# Tuning a minibinder against D,D-heptose 1,7-bisphosphate phosphatase

The surface covered by this 66-residue minibinder was the C-terminal helical stretch of a Veillonellaceae D,D-heptose 1,7-bisphosphate phosphatase, along with a nearby strand and loops. It offered aromatic and aliphatic side chains flanked by charged ones.

Target sequence: METRNVLFLDRDGVINVDVGYLSNPAQLQFIPGAIEAMKEAQTRGYDIIVVTNQSGVARGYYTEEDVQALHAEMSRRLEAEGVHILAYYYCPHHPEGSVAEYTKDCDCRKPNPGMLTKAIQDWNVDVDGSFLVGDKPSDAQAAESIGMRAYPFEEDNLMTFLEPIFAWEEGRKLLGL

Starting binder: MKKEELFRRMEKLIRFAQRDFKGLSDSEIEELYEKAKEAIKKYDGDPEEGFRVFFKELLEFLKEYR

Computed backbone of the complex, before any changes:
Amino acid sequence: METRNVLFLDRDGVINVDVGYLSNPAQLQFIPGAIEAMKEAQTRGYDIIVVTNQSGVARGYYTEEDVQALHAEMSRRLEAEGVHILAYYYCPHHPEGSVAEYTKDCDCRKPNPGMLTKAIQDWNVDVDGSFLVGDKPSDAQAAESIGMRAYPFEEDNLMTFLEPIFAWEEGRKLLGL
Amino acid sequence: MKKEELFRRMEKLIRFAQRDFKGLSDSEIEELYEKAKEAIKKYDGDPEEGFRVFFKELLEFLKEYR
Repeated sequence: METRNVLFLDRDGVINVDVGYLSNPAQLQFIPGAIEAMKEAQTRGYDIIVVTNQSGVARGYYTEEDVQALHAEMSRRLEAEGVHILAYYYCPHHPEGSVAEYTKDCDCRKPNPGMLTKAIQDWNVDVDGSFLVGDKPSDAQAAESIGMRAYPFEEDNLMTFLEPIFAWEEGRKLLGL
Repeated sequence: MKKEELFRRMEKLIRFAQRDFKGLSDSEIEELYEKAKEAIKKYDGDPEEGFRVFFKELLEFLKEYR
């Protein structure tokens, strides 16, 4: 069975503008260059998987149904642009939450790698052929704990940020790494 | 693309190499920066080719990394 090369993306601050506990699809705005970057990733043979902490569920600011509805709208807009998100993984937990069901110290909340390890198992992901982009230290920590390369997003435009990374990842394959 | 953008892209590649190939010495990093400057100068007027040449040289350098 063939493995998948995956670009793992954090959601808030990488794909969409971070407005703090985004739940209303009407407030969904894409980061400049995000759609272009995801299209380029697909052209290069990457599937795209989203991995996101959604502690607003644990804090009672919104529900899992709200998260799922937002992801459905995100996919609807992205599909119209030719971008397919293979899967969304989110962690609704937080150890200091307000909703008892979600108030826990879990394995899925980044920097723990649980969402990544589940996605790798579910989709037969080639870790060496894959990488993660996130804008917080917890993203890199989660990826690196399982041997996956991470690139911290520190620019205004995701496509500009990813251009040299795509080149570098291709070069690593040519070098046999 | 402009010379400044070309250099920034080359610099990012050098930084990725520095992170992914532990033990590159300061002199080896400086050598890579000199190669980037040389490519910009040699391919003035054709920055896309300058980038491709630099990238190829970077990969050859790393292939023989100890």

All structures and binding outcomes here were computed, and none was tested experimentally. Each variant was built on the baseline, meaning the best design up to that point. Mutations are always in the binder, and the residues they contact belong to the target.

## 1. L13A, F16R, F21T

Binder residues L13, F16 and F21 all lay against target W168. F16 also touched Y151, P164 and I165, while F21 reached L177. Predicted binding was much weaker, and no reliable pose emerged. Stripping so much hydrophobic surface from around the tryptophan was probably responsible, though no single mutation could be blamed.

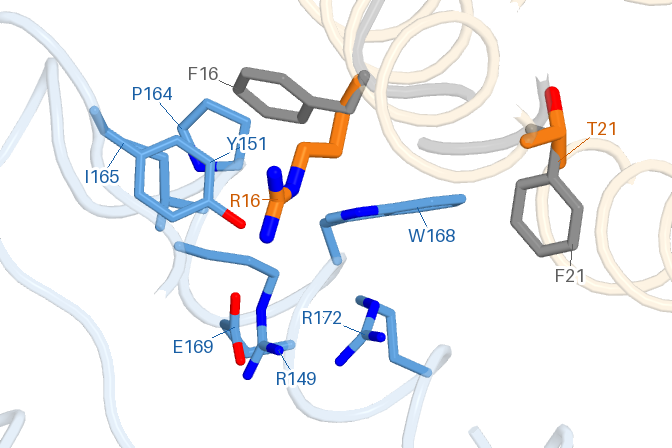
F16R and F21T laid onto the earlier pose near target Y151 and W168, with old side chains gray, new ones orange and target residues blue. The close-ups each come from a single predicted structure, whose polar contacts are dashed; the description keeps to bonds found in a majority of the models.

## 2. L59Q

On binder helix 3, L59 covered target G171 and L175. Glutamine greatly reduced predicted binding. The binder could no longer be placed with confidence, plausibly because a polar amide is costly to bury against glycine and leucine.

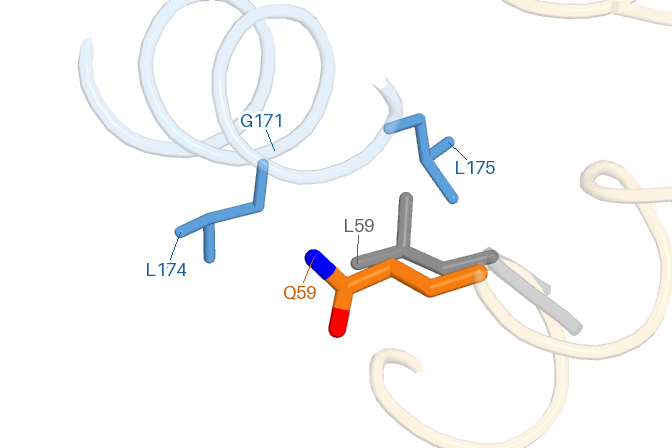
L59Q beside target G171, L174 and L175.

## 3. F55V, L59Q, K63M

Along helix 3, F55 had rested on target A167 and G171, L59 on G171 and L175, and K63 on L175. The modelled interaction got far weaker, with no dependable pose. L59Q had done that alone, so the effects of the other two mutations remained unknown.

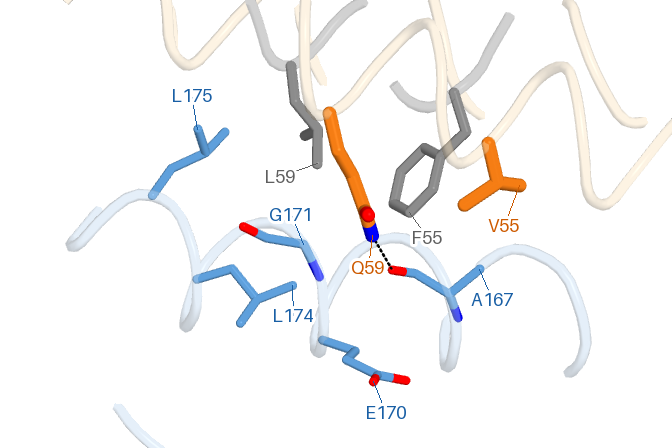
L59Q and F55V with target A167, G171 and L175.

## 4. R9I, F16Y, R19Y

On helix 1, R9 formed a salt bridge with target E163, F16 sat among Y151, P164, I165 and W168, and R19 grazed A150 and P152. Predicted binding dropped sharply, leaving no convincing complex. Losing the charge pair and adding a hydroxyl to a nonpolar site were both possible causes, as was R19Y.

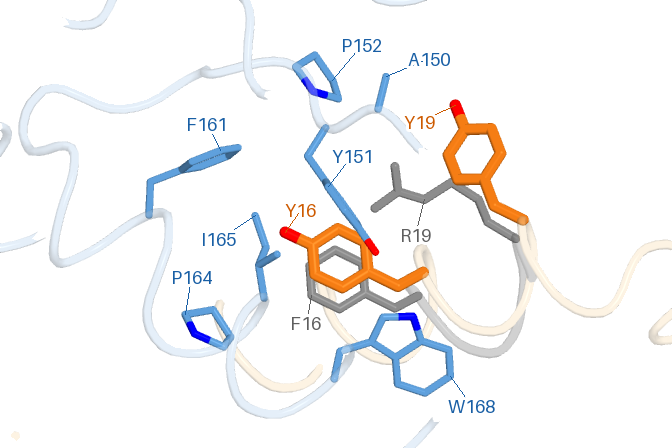
F16Y and R19Y near target A150, Y151, P164 and W168.

## 5. L58R

L58, on helix 3, only brushed target W168. With arginine there, predicted binding was much weaker and the pose became uncertain. That marginal contact hardly explained the loss, but a charge here may have disturbed the binder's own packing.

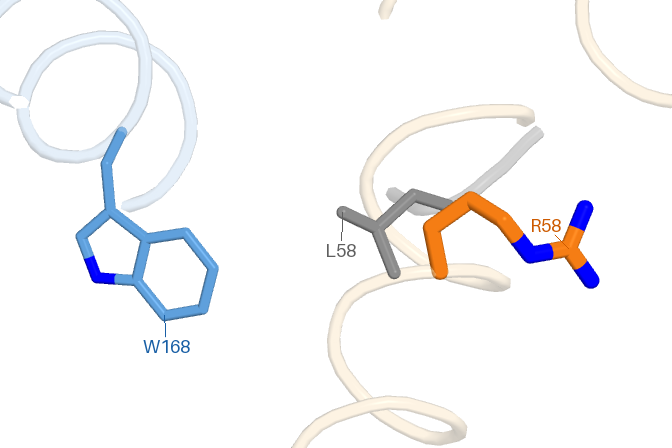
L58R next to target W168.

## 6. L59I

This mutation replaced the leucine over target G171 and L175 with its isomer. Predicted binding improved, and the variant became the baseline. I59 kept both contacts, while binder F21 and R66 gained packing against L175. The beta-branched side chain may have let its neighbours settle closer while keeping the patch nonpolar.

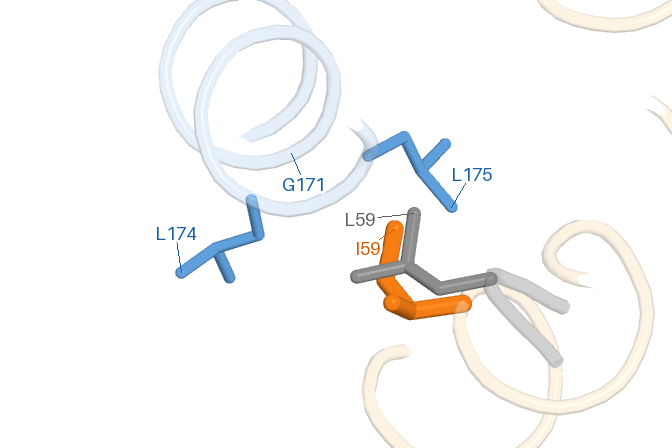
L59I facing target G171, L174 and L175.

## 7. E5D, F16Y, F55L

Binder E5 skimmed target T160, F16 touched Y151, P164, I165 and W168, and F55 covered A167 and G171. The modelled interaction got weaker. D5 had no stable partner, Y16 lost P164, and L55 lost G171. Packing of binder K12 on P164 and R66 on L175 also disappeared.

Binder R8 gained a salt bridge to E155 and F51 reached P164, apparently without compensating. A poorer fit at either former phenylalanine was a reasonable suspect.

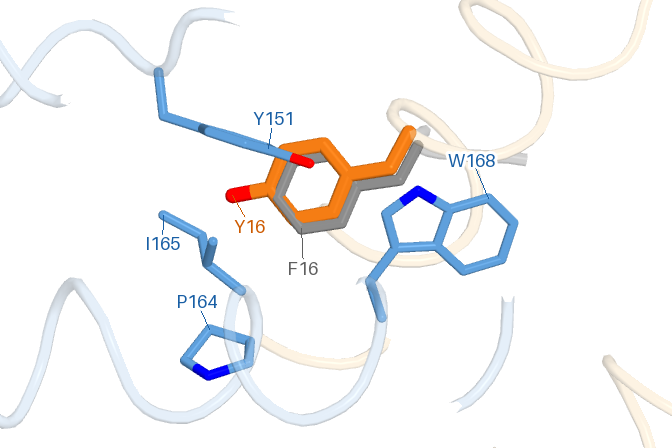
F16Y among target Y151, P164, I165 and W168.

## 8. K12R

K12, on helix 1, paired with target E155 and leaned on P164. Predicted binding was reduced. Arginine kept both interactions and added packing against E155, so the contacts did not account for the decline.

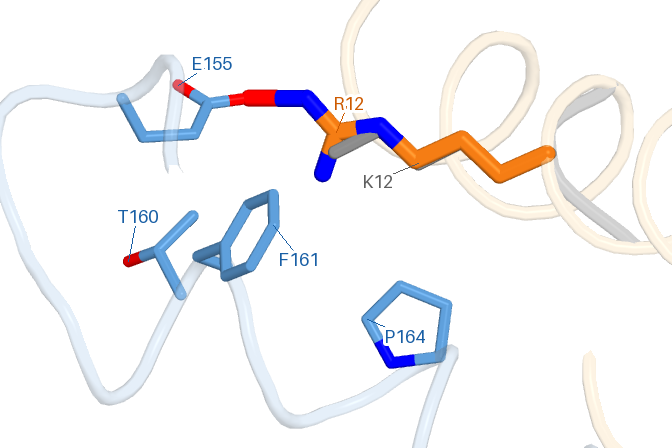
K12R with target E155, F161 and P164.

## 9. F21I

From the loop after helix 1, F21 touched target W168, L175 and L177. Isoleucine made predicted binding stronger and joined L59I in the baseline. I21 retained only L177, but binder L13 gained A167 and F55 gained L174. A smaller loop residue perhaps allowed both helices to sit better.

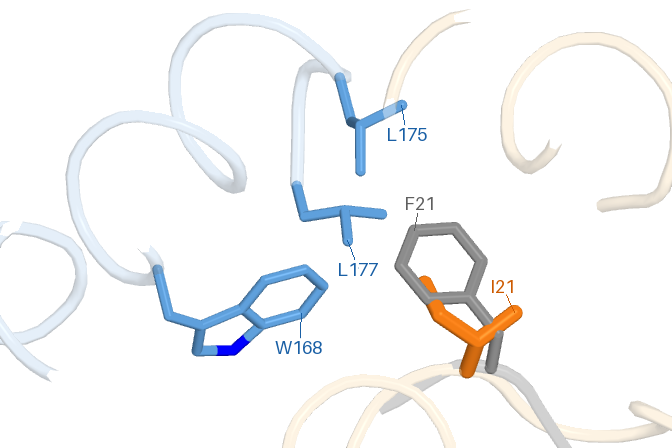
F21I near target W168, L175 and L177.

## 10. R66Q

The binder's last residue, R66, lay against target L175 and hydrogen-bonded to its backbone. Predicted binding was essentially unchanged, so the baseline stood. Q66 merely grazed L175 and L177, binder L13 lost A167, I21 lost L177, and R19 came near the similarly charged target R149. The terminal arginine therefore seemed dispensable.

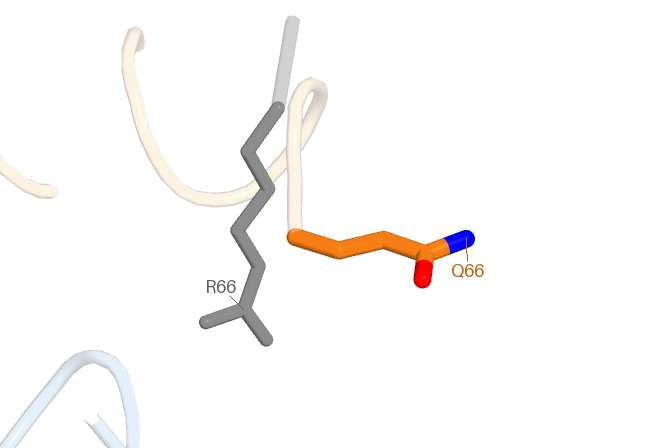
R66Q with the old binder laid onto the new pose and no target residue close enough to draw.

## 11. R9K, Q18E, R66Q

Binder R9 packed and formed a salt bridge with target E163, Q18 on the same helix had no lasting contact, and R66 held L175. The modelled interaction got stronger, and all three mutations entered the baseline.

K9 kept the salt bridge, E18 stayed free of the target, and Q66 this time preserved both the packing and the backbone hydrogen bond at L175. Binder I21 again lost L177, and R19 approached target R149. Since R66Q alone had been neutral, the gain probably involved R9K, Q18E or the combination, although the contacts offered no clear mechanism.

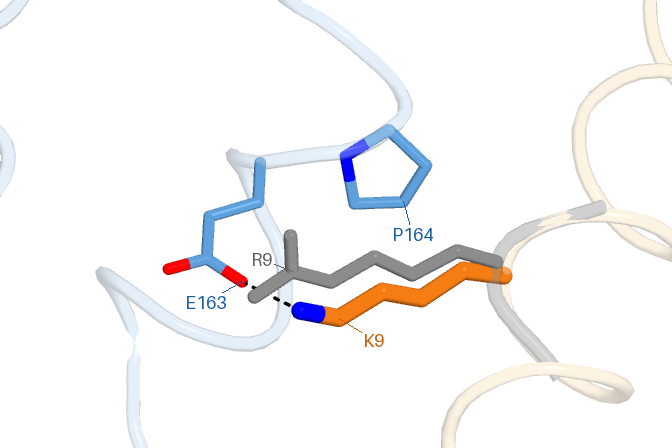
R9K beside target E163 and P164.

## 12. K12R

In the new baseline, K12 still bridged to target E155 and touched P164. Arginine left predicted binding about the same. It kept those interactions and added packing on E155 and F161. Set beside variant 8, this suggested that the mutation's cost depended on the surrounding sequence.

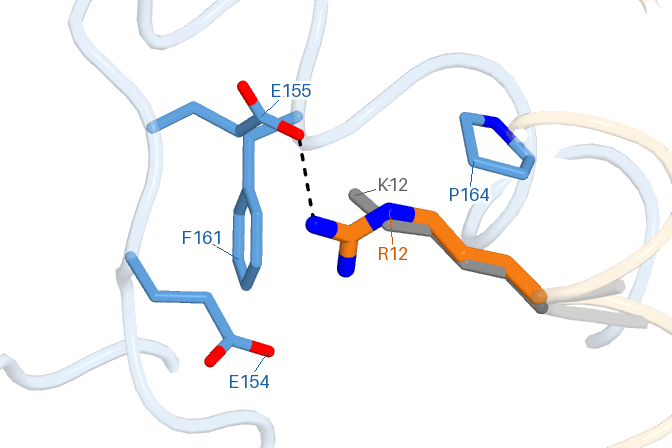
K12R near target E154, E155, F161 and P164.

## 13. I21F

Binder I21, now resting on target W168, was changed back to phenylalanine. Predicted binding was weaker, even though F21 reached L175 and L177 as well as W168. This agreed with variant 9 and suggested that fit mattered more than reach at this position.

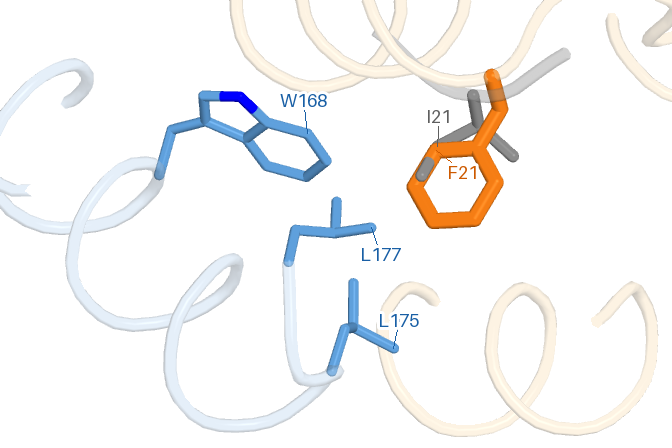
I21F with target W168, L175 and L177.

## 14. K2S, E5T, K12R

Near the binder's N-terminus, K2 and E5 had no persistent target partners, while K12 engaged E155 and P164. There was no appreciable change in predicted binding, and the baseline was kept. S2 and T5 stayed off the interface, and R12 repeated its contacts from variant 12. Binder R8 gained a salt bridge to E155 while F55 lost L174, changes that may have offset each other.

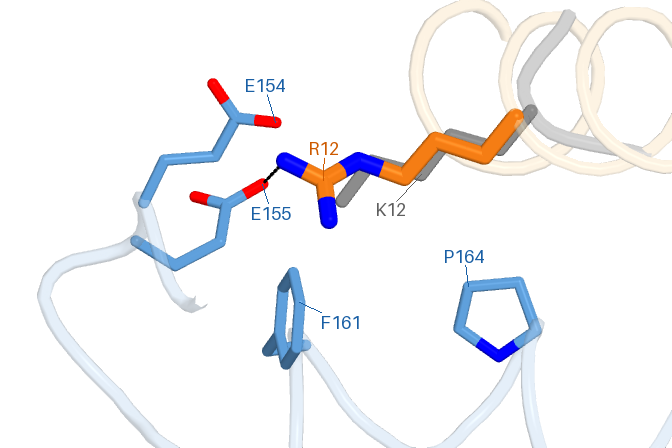
K12R alongside target E155, F161 and P164.

## 15. K9R, K12M, D20M

These helix 1 residues all formed salt bridges: K9 with target E163, K12 with E155, and D20 with R172. D20 also packed against W168 and hydrogen-bonded to it. Predicted binding was greatly reduced.

The binder adopted a different pose, with R9 paired to E170, M12 against E163 and P164, and M20 lacking a steady partner. The original polar contacts had probably helped hold the helix in register, though their individual roles were not separated.

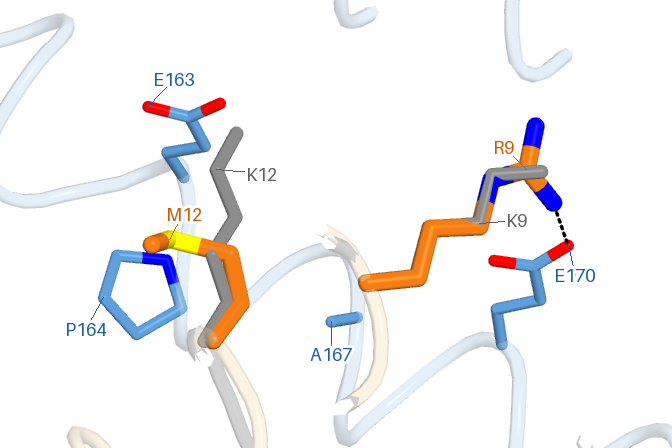
K12M and K9R near target E163, P164 and E170, with the old binder laid onto the new pose.

## The final design and what the predictions favored

Variant 11 was best overall. It carried R9K, Q18E, F21I, L59I and R66Q, and had a confidently modelled interface with far stronger predicted binding than the start.

Final binder: MKKEELFRKMEKLIRFAERDIKGLSDSEIEELYEKAKEAIKKYDGDPEEGFRVFFKELIEFLKEYQ

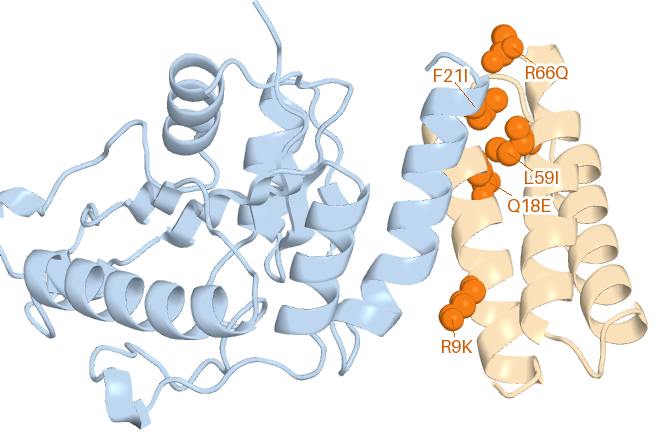
The final complex, with the target pale blue, the binder pale orange and side chains that differ from the start as orange spheres.

The predictions favored a hydrophobic cluster around target W168, supplied by binder L13, F16, A17, I21 and L62. Isoleucine beat phenylalanine at position 21 in both directions. On helix 3, they favored nonpolar cover for target A167, G171, L174 and L175 from F55 and I59, with isoleucine preferred to leucine at 59. Every variant that replaced F16 or F55 fared worse, although neither was changed alone.

Around that core, the best model matched charges: binder K9 to target E163, K12 to E155, and D20 to R172, with D20 also hydrogen-bonding to W168. Arginine offered no advantage at 12, while position 66 accepted either arginine or glutamine. The predictions argued against glutamine at 59, arginine at 58, and removing several hydrophobic contacts or salt bridges at once.